Reshaping an antibody against a double-stranded beta-helix domain

An arginine sits on one strand of this target, offering a charged tip for polar partners and a long stem for an aromatic ring to lie against. Around it, a few strands and several loops complete the site. The target is a double-stranded beta-helix domain from Corynebacterium, possibly part of a larger protein, and the binder is an antibody Fv. All the structures and changes in binding described here were computed, not measured.

Target sequence: MTERSTAQHTFIPDLTSPKDVEGGRAVPQVKVEANVDGARVVRIAFQPGDVFADHKAPKPILVMGQLGRIEFTVWPGSEAEGTPEIVELTPGTAIHVPAHQLHALRSLGDAPAAATLILLTGE

Starting antibody: VH: DVQLQESGPGLVKPSQSLSLTCTVTGYSITDYYHWNWIRQFPGNKLEWMGYINYKGKTYYNPSLKSRISITRDTSKNQFFLQLNSVTTEDTATYYCAIILGARKYWGQGTLVTVSA VL: DIVLTQSPTIMSVSPGEKVTLTCSASSSVVPYFMYWYQQKPGSSPKVWIYSASDLGSGVPARFSGSGSGTSYSLTISSMEAEDAASYFCLQVEQNPFTFGGGTKLELK

A model of the two together, with the target as the first chain:
């Protein structure tokens, strides 16, 4: 199909911003930055020591490092069973996680970190 | 499996310090979670008191900040609560817990009564 | 502080009936940071629903959670005797973390 409707582009500013900080937070900031065709773009921003605890997504996700160092943990199934795989996300790296597969993130080191999560909605 | 167990005195006099230990088995307190203290008052109201994270940094409820201290001993896989200058209003069941994520990791709780 | 208000304080339900428990927040909470806990007498609280809608480990499929912004709910599609307990919501978005006052669910 060579013809399709013209869609307005969506600009997503600075995905590397480390924080909208209020001190003492135990969890990262999570902000939906855009809903576009087939994707929801989410910024996840960490202060040192922040943990995005184990959870699942209803759709596949692509998670890209944007700032600093993030430990990404993924379990083999939908429950906290079995040996997890651990990778480090930094700028220029990404991981794909299928729908319903349990995963967690935490910041590493003493500097702020950030990741972009793209929820692959397929719609 | 991860298990948490609170221990310490059940009776404390007003103006003294309340001190509790959480002993963790089946998981290292340095590996991942935030290690919390939570209390439940008579009448069932729950209050988050604070945590020590896996790196040893502490975060406290502002209402307790001048009186609370959370520390750890990684060689014994334990973390500790100290609450100073207690009053009868500090009478509660005290729990150590992991409260984030999908898993159920709370201690049994220990009643601490503050009375003269 | 984010104040979580749960209503009703006590609810009595017959076996097989649908149950809906509510939690209202004084300001908006991202669903990821809203939790539900179940507590039976003499026991510690247990995570029942995390991130607004995901069931805790071992939680029966008759339970569900939903909500966004300032309004969240826990639903039991068909009441069972073992579901009689107190249920507390918890927000972990902002310091201090705060619990709701709880709803005691009783079997008629």
């Amino acid at each position: 199909m060579t013809e399709r409707s013209t869609a307005q582009h969506t600009f997503i500013p600075d995905l590397t911003s480390p924080k909208d900080v209020e001190g003492g937070r135990a969890v990262p900031q999570v902000k939906v930055e855009a809903n576009v065709d087939g994707a929801r773009v989410v910024r996840i921003a960490f202060q040192p020591g922040d943990v995005f605890a184990d959870h699942k997504a209803p759709k596949p996700i692509l998670v890209m490092g944007q700032l600093g160092r993030i430990e990404f943990t993924v379990w083999p199934g939908s429950e906290a069973e079995g040996t997890p795989e651990i990778v480090e996300l930094t700028p220029g790296t990404a991981i794909h996680v299928p729908a319903h597969q349990l995963h967690a993130l935490r910041s590493l080191g003493d500097a702020p970190a950030a990741a972009t999560l793209i929820l692959l909605t397929g719609e | 499996d991860v298990q948490l167990q609170e221990s310490g005195p059940g009776l404390v006099k007003p103006s003294q310090s309340l001190s509790l230990t959480c002993t963790v088995t089946g998981y290292s307190i340095t590996d991942y979670y935030h290690w919390n203290w939570i209390r439940q008052f008579p009448g069932n109201k729950l209050e988050w008191m604070g945590y020590i994270n896996y790196k040893g940094k502490t975060y406290y409820n502002p209402s307790l900040k001048s009186r609370i201290s959370i520390t750890r001993d990684t060689s014994k896989n334990q973390f500790f609560l100290q609450l100073n200058s207690v009053t009868t209003e500090d009478t509660a069941t005290y729990y150590c817990a992991i409260i984030l994520g999908a898993r159920k990791y709370w201690g049994q709780g220990t009643l601490v009564t503050v009375s003269a | 502080d984010i104040v979580l208000t749960q209503s009703p304080t006590i609810m009595s339900v017959s076996p097989g009936e649908k149950v809906t428990l509510t939690c209202s927040a004084s300001s908006s909470v991202v669903p990821y940071f809203m939790y539900w806990y179940q507590q039976k007498p003499g026991s510690s609280p247990k995570v029942w629903i995390y991130s607004a809608s995901d069931l805790g480990s071992g939680v029966p499929a008759r339970f569900s959670g939903s909500g966004s912004g300032t309004s969240y709910s826990l639903t039991i599609s068909s009441m069972e005797a073992e579901d009689a307990a107190s249920y507390f919501c918890l927000q972990v978005e902002q310091n201090p973390f705060t619990f709701g006052g709880g709803t005691k669910l009783e079997l008629k």

Numbering runs sequentially along each chain. Antibody residues carry a VH or VL label, and unlabelled residues belong to the target. In the starting model, VH D31, Y32 and Y54 gathered around that arginine, R106, while VH CDR3 reached D54. Both chains met the target loop from G24 to V27, and VL CDR1 also lay against V30 and F52. Each mutant was built on the best design so far, the working design, and compared with it.

VH D31N+I99L with VL G56A gave stronger predicted binding and became the working design. In VH CDR1, N31 kept the hydrogen bond to R106 that the aspartate had made through its backbone, a bond that needs no side-chain charge. VH position 99 and VL position 56 had no steady target contact before or after, and VH R103 lost its salt bridge to D54. These contacts do not explain the gain, and no one substitution can be credited.

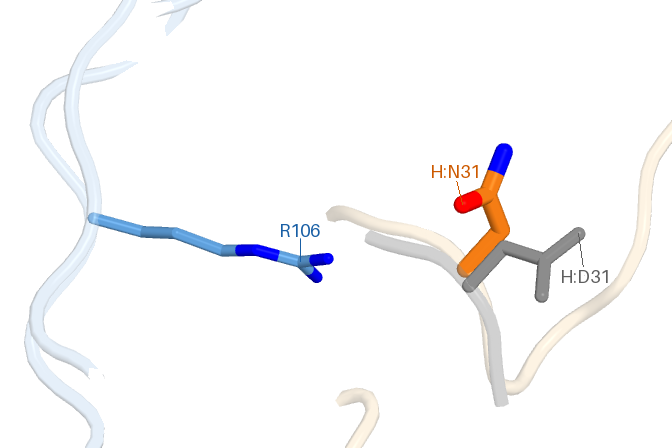
VH D31N beside target R106, with the old side chain in gray, the new one in orange and target residues in blue. Throughout, dashed lines are the polar contacts of just the one model drawn; the text goes by what most predictions agree on, which may be fewer bonds.

VL F33L made predicted binding much weaker. This CDR1 phenylalanine had rested against V27, V30 and F52, a hydrophobic patch well suited to a broad ring. With leucine, the complex could not be modelled reliably. Leucine is also hydrophobic, so the loss suggests that size and shape matter here.

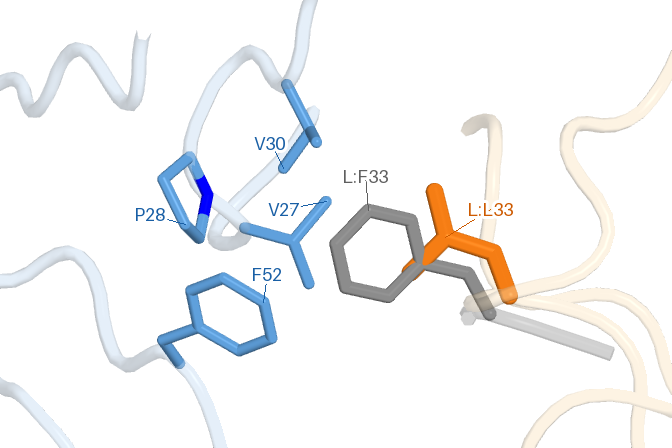
VL F33L with target V27, P28, V30 and F52.

With VL F97W, predicted binding was stronger, and the tryptophan was carried forward. Both the old and the new ring at this CDR3 position lay against A26. An alanine leaves room for a large neighbour, and the wider indole probably covered it more fully.

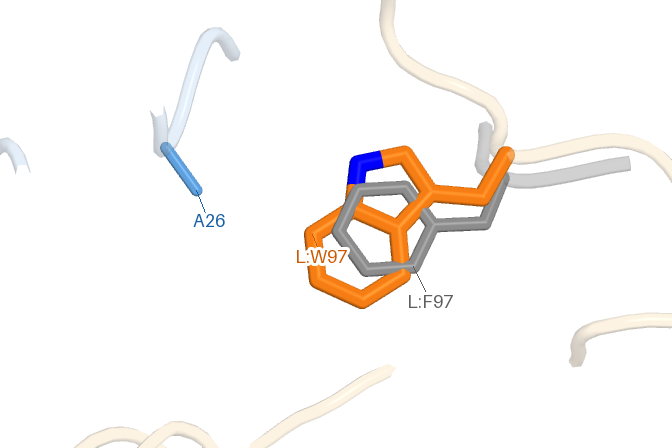
VL F97W next to target A26.

Combining VH G101R with VL D54E+Q94R left predicted binding much weaker, with no dependable model of the complex. Previously, VH G101 had grazed A53 and D54, VL D54 had leaned on K56, and VL Q94 had brushed E22 and R25. An arginine may not fit where the CDR3 glycine sat, and another could repel R25, but the three effects cannot be separated.

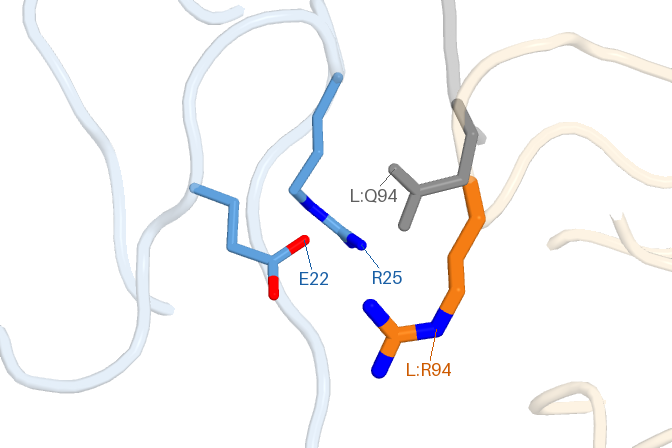
VL Q94R with target E22 and R25.

Predicted binding also fell sharply for VH L100A+R103E with VL W97Y, and the antibody had no reliable placement. VH L100 had been in contact with V27, VH R103 with A80, and VL W97 with A26. The mutant shrank two hydrophobic side chains and put a negative charge in a loop facing the acidic D54, any of which could have contributed.

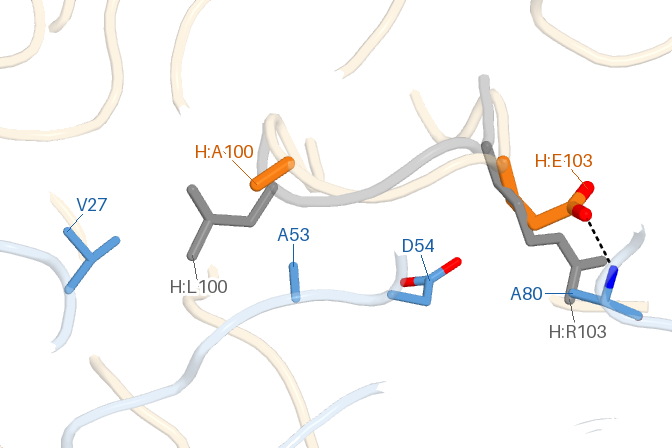
VH L100A+R103E with target V27, A53, D54 and A80.

VH Y54F with VL V92I was predicted to bind much more weakly. The VH CDR2 tyrosine had nestled against V51 and R106, whereas phenylalanine only skimmed G49 and R106. VL position 92 stayed at the fringe, lightly touching R25 as well as V27. The tyrosine's hydroxyl may help seat its ring, although the VL substitution could share the blame.

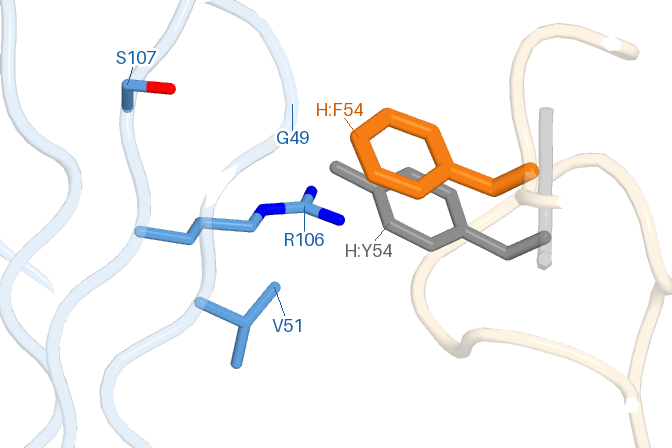
VH Y54F with target G49, V51, R106 and S107.

VH K55R+A102P strengthened predicted binding, and both substitutions joined the working design. In CDR2, VH K55 had only just reached G109. Arginine lay along G49, hydrogen-bonded to the backbone of G109 and formed a salt bridge with D110, as its long reach and forked tip allow. In CDR3, VH P102 rested against D54 in place of the alanine's backbone hydrogen bond, and may have stiffened the loop. The contact between VL D54 and K56 was lost. The arginine offers the clearer explanation, but it was not tested alone.

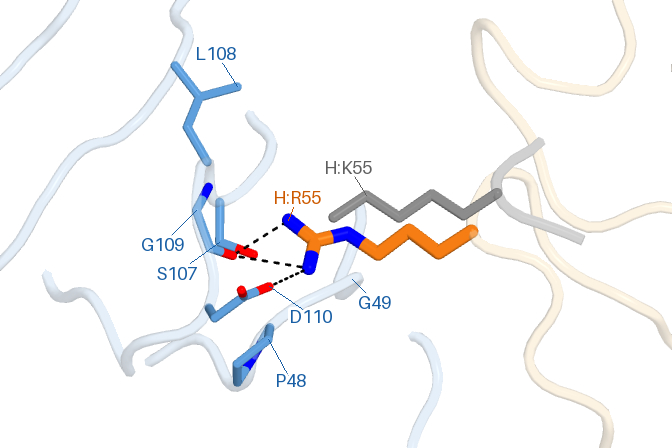
VH K55R with target P48, G49 and the stretch from S107 to D110.

For VH Y32D+P102R, predicted binding was much weaker. VH D32 made a salt bridge with R106 but gave up the tyrosine's packing against that residue and V51. VH R102 touched D54 and L102 and paired with E79, yet also came close to the positively charged K56. The salt bridges from VH R103 to D54 and from VL E93 to R25 disappeared. The new charge pairs apparently could not make up for what they displaced.

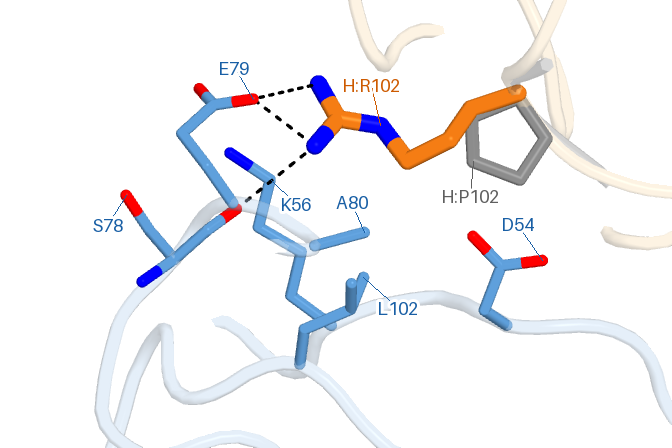
VH P102R with target D54, K56, S78, E79, A80 and L102.

The combination VH N31P+Y51N+R55I weakened predicted binding. VH P31 preserved the backbone bond to R106, but in CDR2, VH N51 lost the tyrosine's contact with A26. VH I55 settled against P48 and G49, with no polar group to engage G109 or D110. Hydrogen bonds appeared elsewhere, including one from VH Y32 to T73, but seemingly did not offset these losses.

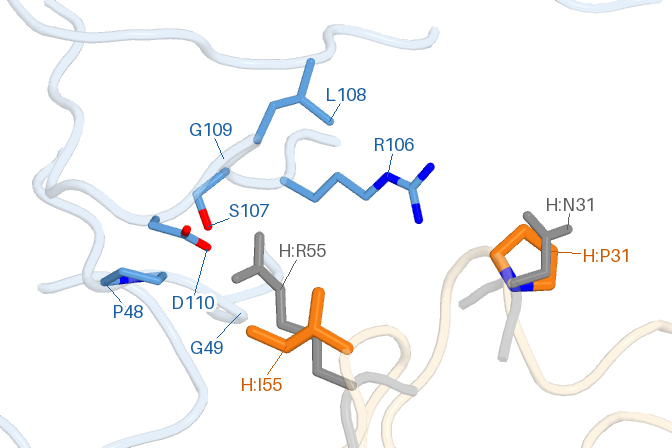
VH N31P+R55I with target P48, G49 and the stretch from R106 to D110.

VL W97L on its own gave weaker predicted binding. Leucine hardly reached A26, which the tryptophan had covered. Although VL E93 gained contacts from R25 to V27, VH H34, Y51 and Y59 lost their packing against V51, A26 and G24 respectively. A large ring here seems to support the fit of the neighbouring VH residues too.

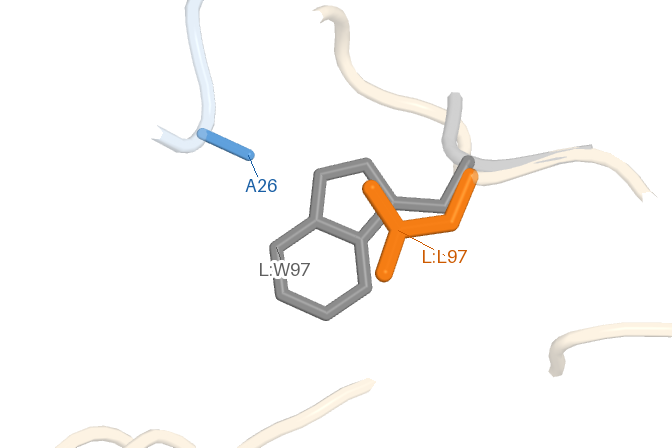
VL W97L next to target A26.

Predicted binding was weaker with VL F33W as well. Tryptophan kept the contacts with V27, V30 and F52 and added P28, while VL Y50 gained packing against H55. The contacts alone therefore do not account for the result. Together with the leucine mutant, it suggests a patch that fits phenylalanine better than something smaller or larger.

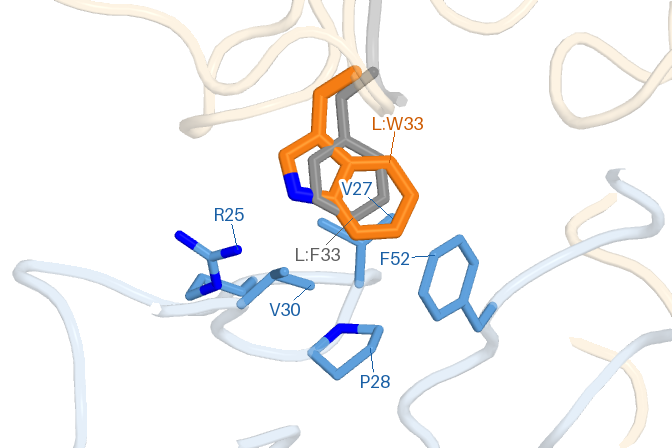
VL F33W with target R25, V27, P28, V30 and F52.

VH H34Q+R55F produced a large drop in predicted binding. In CDR1, VH Q34 stayed against A26 and hydrogen-bonded to the backbone of G49, but lacked the histidine's contact with V51. VH F55, like isoleucine before it, lay against P48 and G49 and gave up the bonds to G109 and D110. Both mutants hint that this loop prefers a polar, positive partner, though neither changed VH position 55 alone.

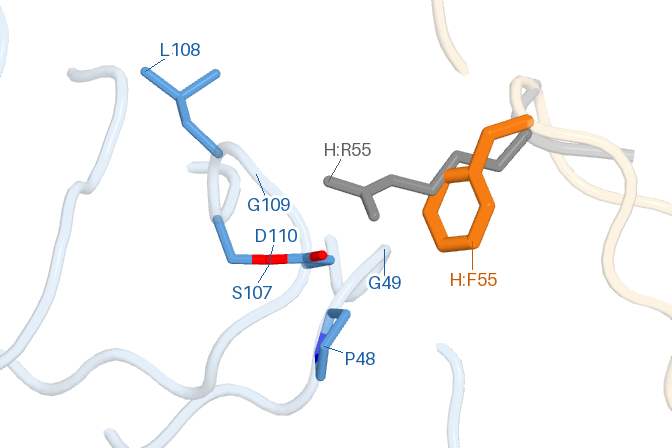
VH R55F with target P48, G49 and the stretch from S107 to D110.

VL Y32R+Y50K was far weaker in predicted binding and yielded no trustworthy bound structure. VL Y32, in CDR1, had lain against F52 and H55, while the framework residue VL Y50 had lightly met D54, H55, K56 and L102. Flexible, positive side chains are plausibly poor replacements for rings on this partly aromatic surface, especially near K56.

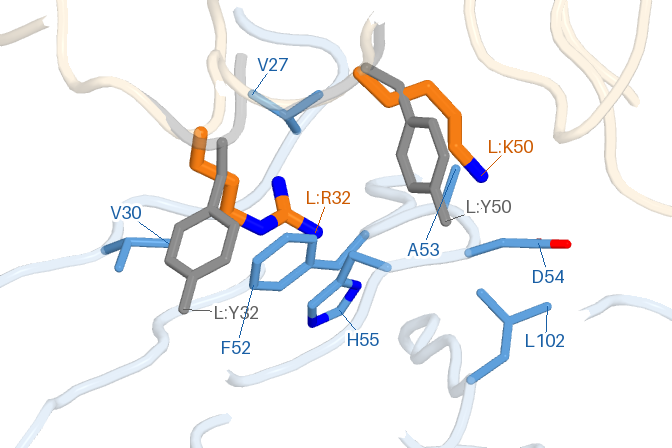
VL Y32R+Y50K laid onto the earlier design's pose, with target V27, V30, F52 to H55 and L102.

With VH N31F+Y32K, predicted binding became weaker. The backbone bond from VH position 31 to R106 survived yet another side chain. VH K32 still touched R106 but no longer V51, which VH H34 also released. Losing that hydrophobic cover and placing a positive charge beside an arginine are both likely costs.

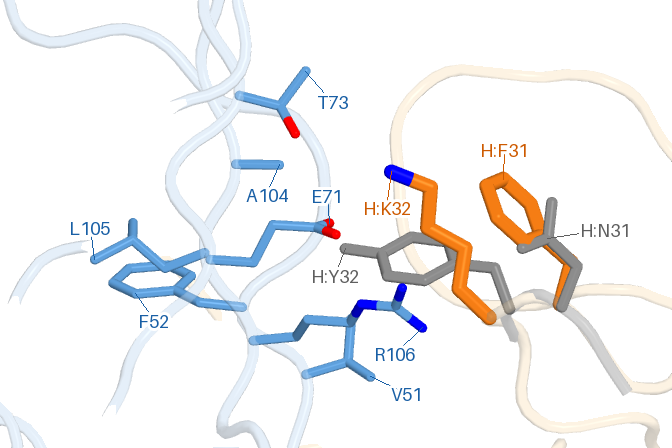
VH N31F+Y32K with target V51, F52, E71, T73 and A104 to R106.

VH N31L with VL F33I+S57D weakened predicted binding greatly, leaving the bound arrangement uncertain. VH N31 had bonded to R106, and VL S57 had just grazed E79, where an aspartate might be repelled. Removing the VL F33 ring from V27, V30 and F52 is a leading suspect, since leucine alone there had a similar effect.

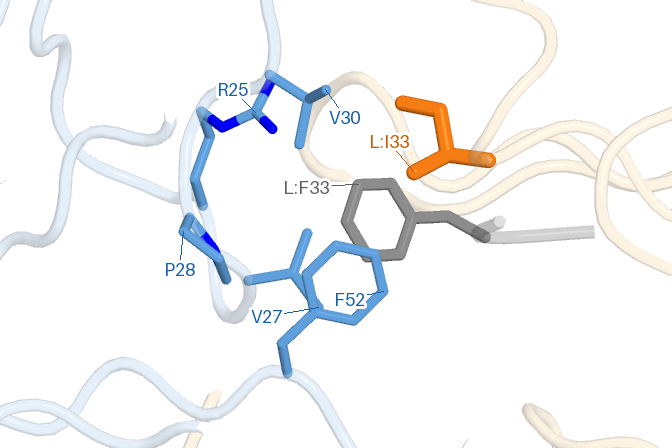
VL F33I with target R25, V27, P28, V30 and F52.

VH Y32L with VL S51A was predicted to bind much more weakly. Leucine retained the tyrosine's contacts with V51 and R106, VL A51 lost the serine's faint touch on H55, and VH L100 came away from V27. These changes do not readily explain so large a drop. Still, acidic, basic and aliphatic replacements for VH Y32 all appeared in weaker mutants, always with another substitution, which suggests that its ring matters.

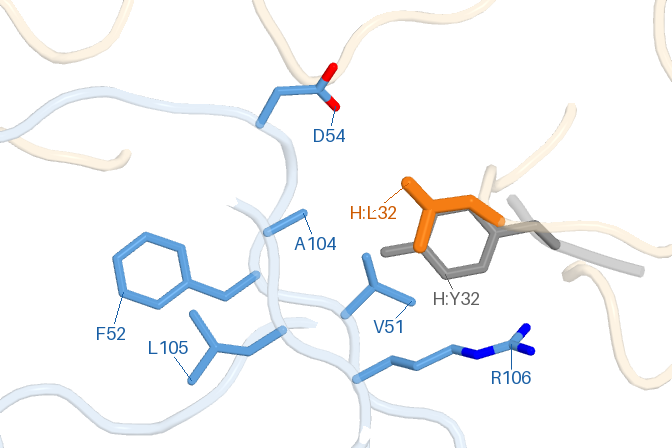
VH Y32L with target V51, F52, D54 and A104 to R106.

The best design overall carried VH D31N+K55R+I99L+A102P and VL G56A+F97W. Its predicted binding was much stronger than that of the starting antibody, and its interface was modelled with confidence.

Final antibody: VH: DVQLQESGPGLVKPSQSLSLTCTVTGYSITNYYHWNWIRQFPGNKLEWMGYINYRGKTYYNPSLKSRISITRDTSKNQFFLQLNSVTTEDTATYYCAILLGPRKYWGQGTLVTVSA VL: DIVLTQSPTIMSVSPGEKVTLTCSASSSVVPYFMYWYQQKPGSSPKVWIYSASDLASGVPARFSGSGSGTSYSLTISSMEAEDAASYFCLQVEQNPWTFGGGTKLELK

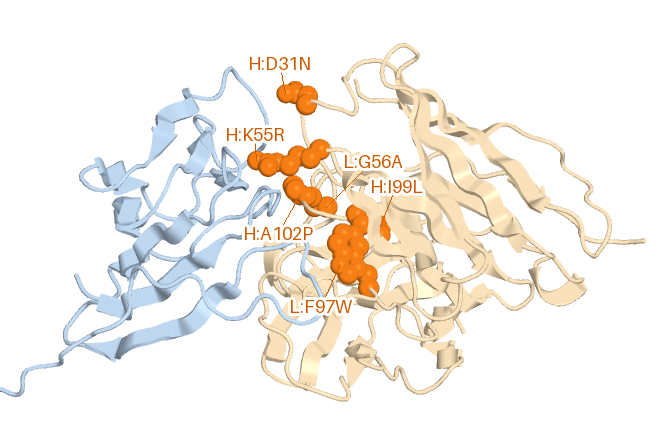
The whole final complex, with the target in pale blue, the antibody in pale orange and the side chains that differ from the start as orange spheres.

For this target, the predictions favor aromatic rings over the exposed hydrophobic residues. The clearest evidence, from single substitutions, supports phenylalanine at VL 33 against V27, V30 and F52, and tryptophan at VL 97 over A26. Combined mutants point less firmly to keeping VH Y32 against V51 and R106, VH H34 and Y51 by A26, VH Y54 near G49, VH L100 against V27, and VL Y32 against F52 and H55.

The favored polar contacts run from VH R55 to G109 and D110, from VH R103 to D54, and from VL E93 to R25. Asparagine at VH 31, which bonds through its backbone, and proline at VH 102 complete the preferred set. The predictions argue against resizing VL F33, shrinking VL W97, making VH 55 hydrophobic, trading interface rings for charges, or bringing positive side chains close to K56 and R106.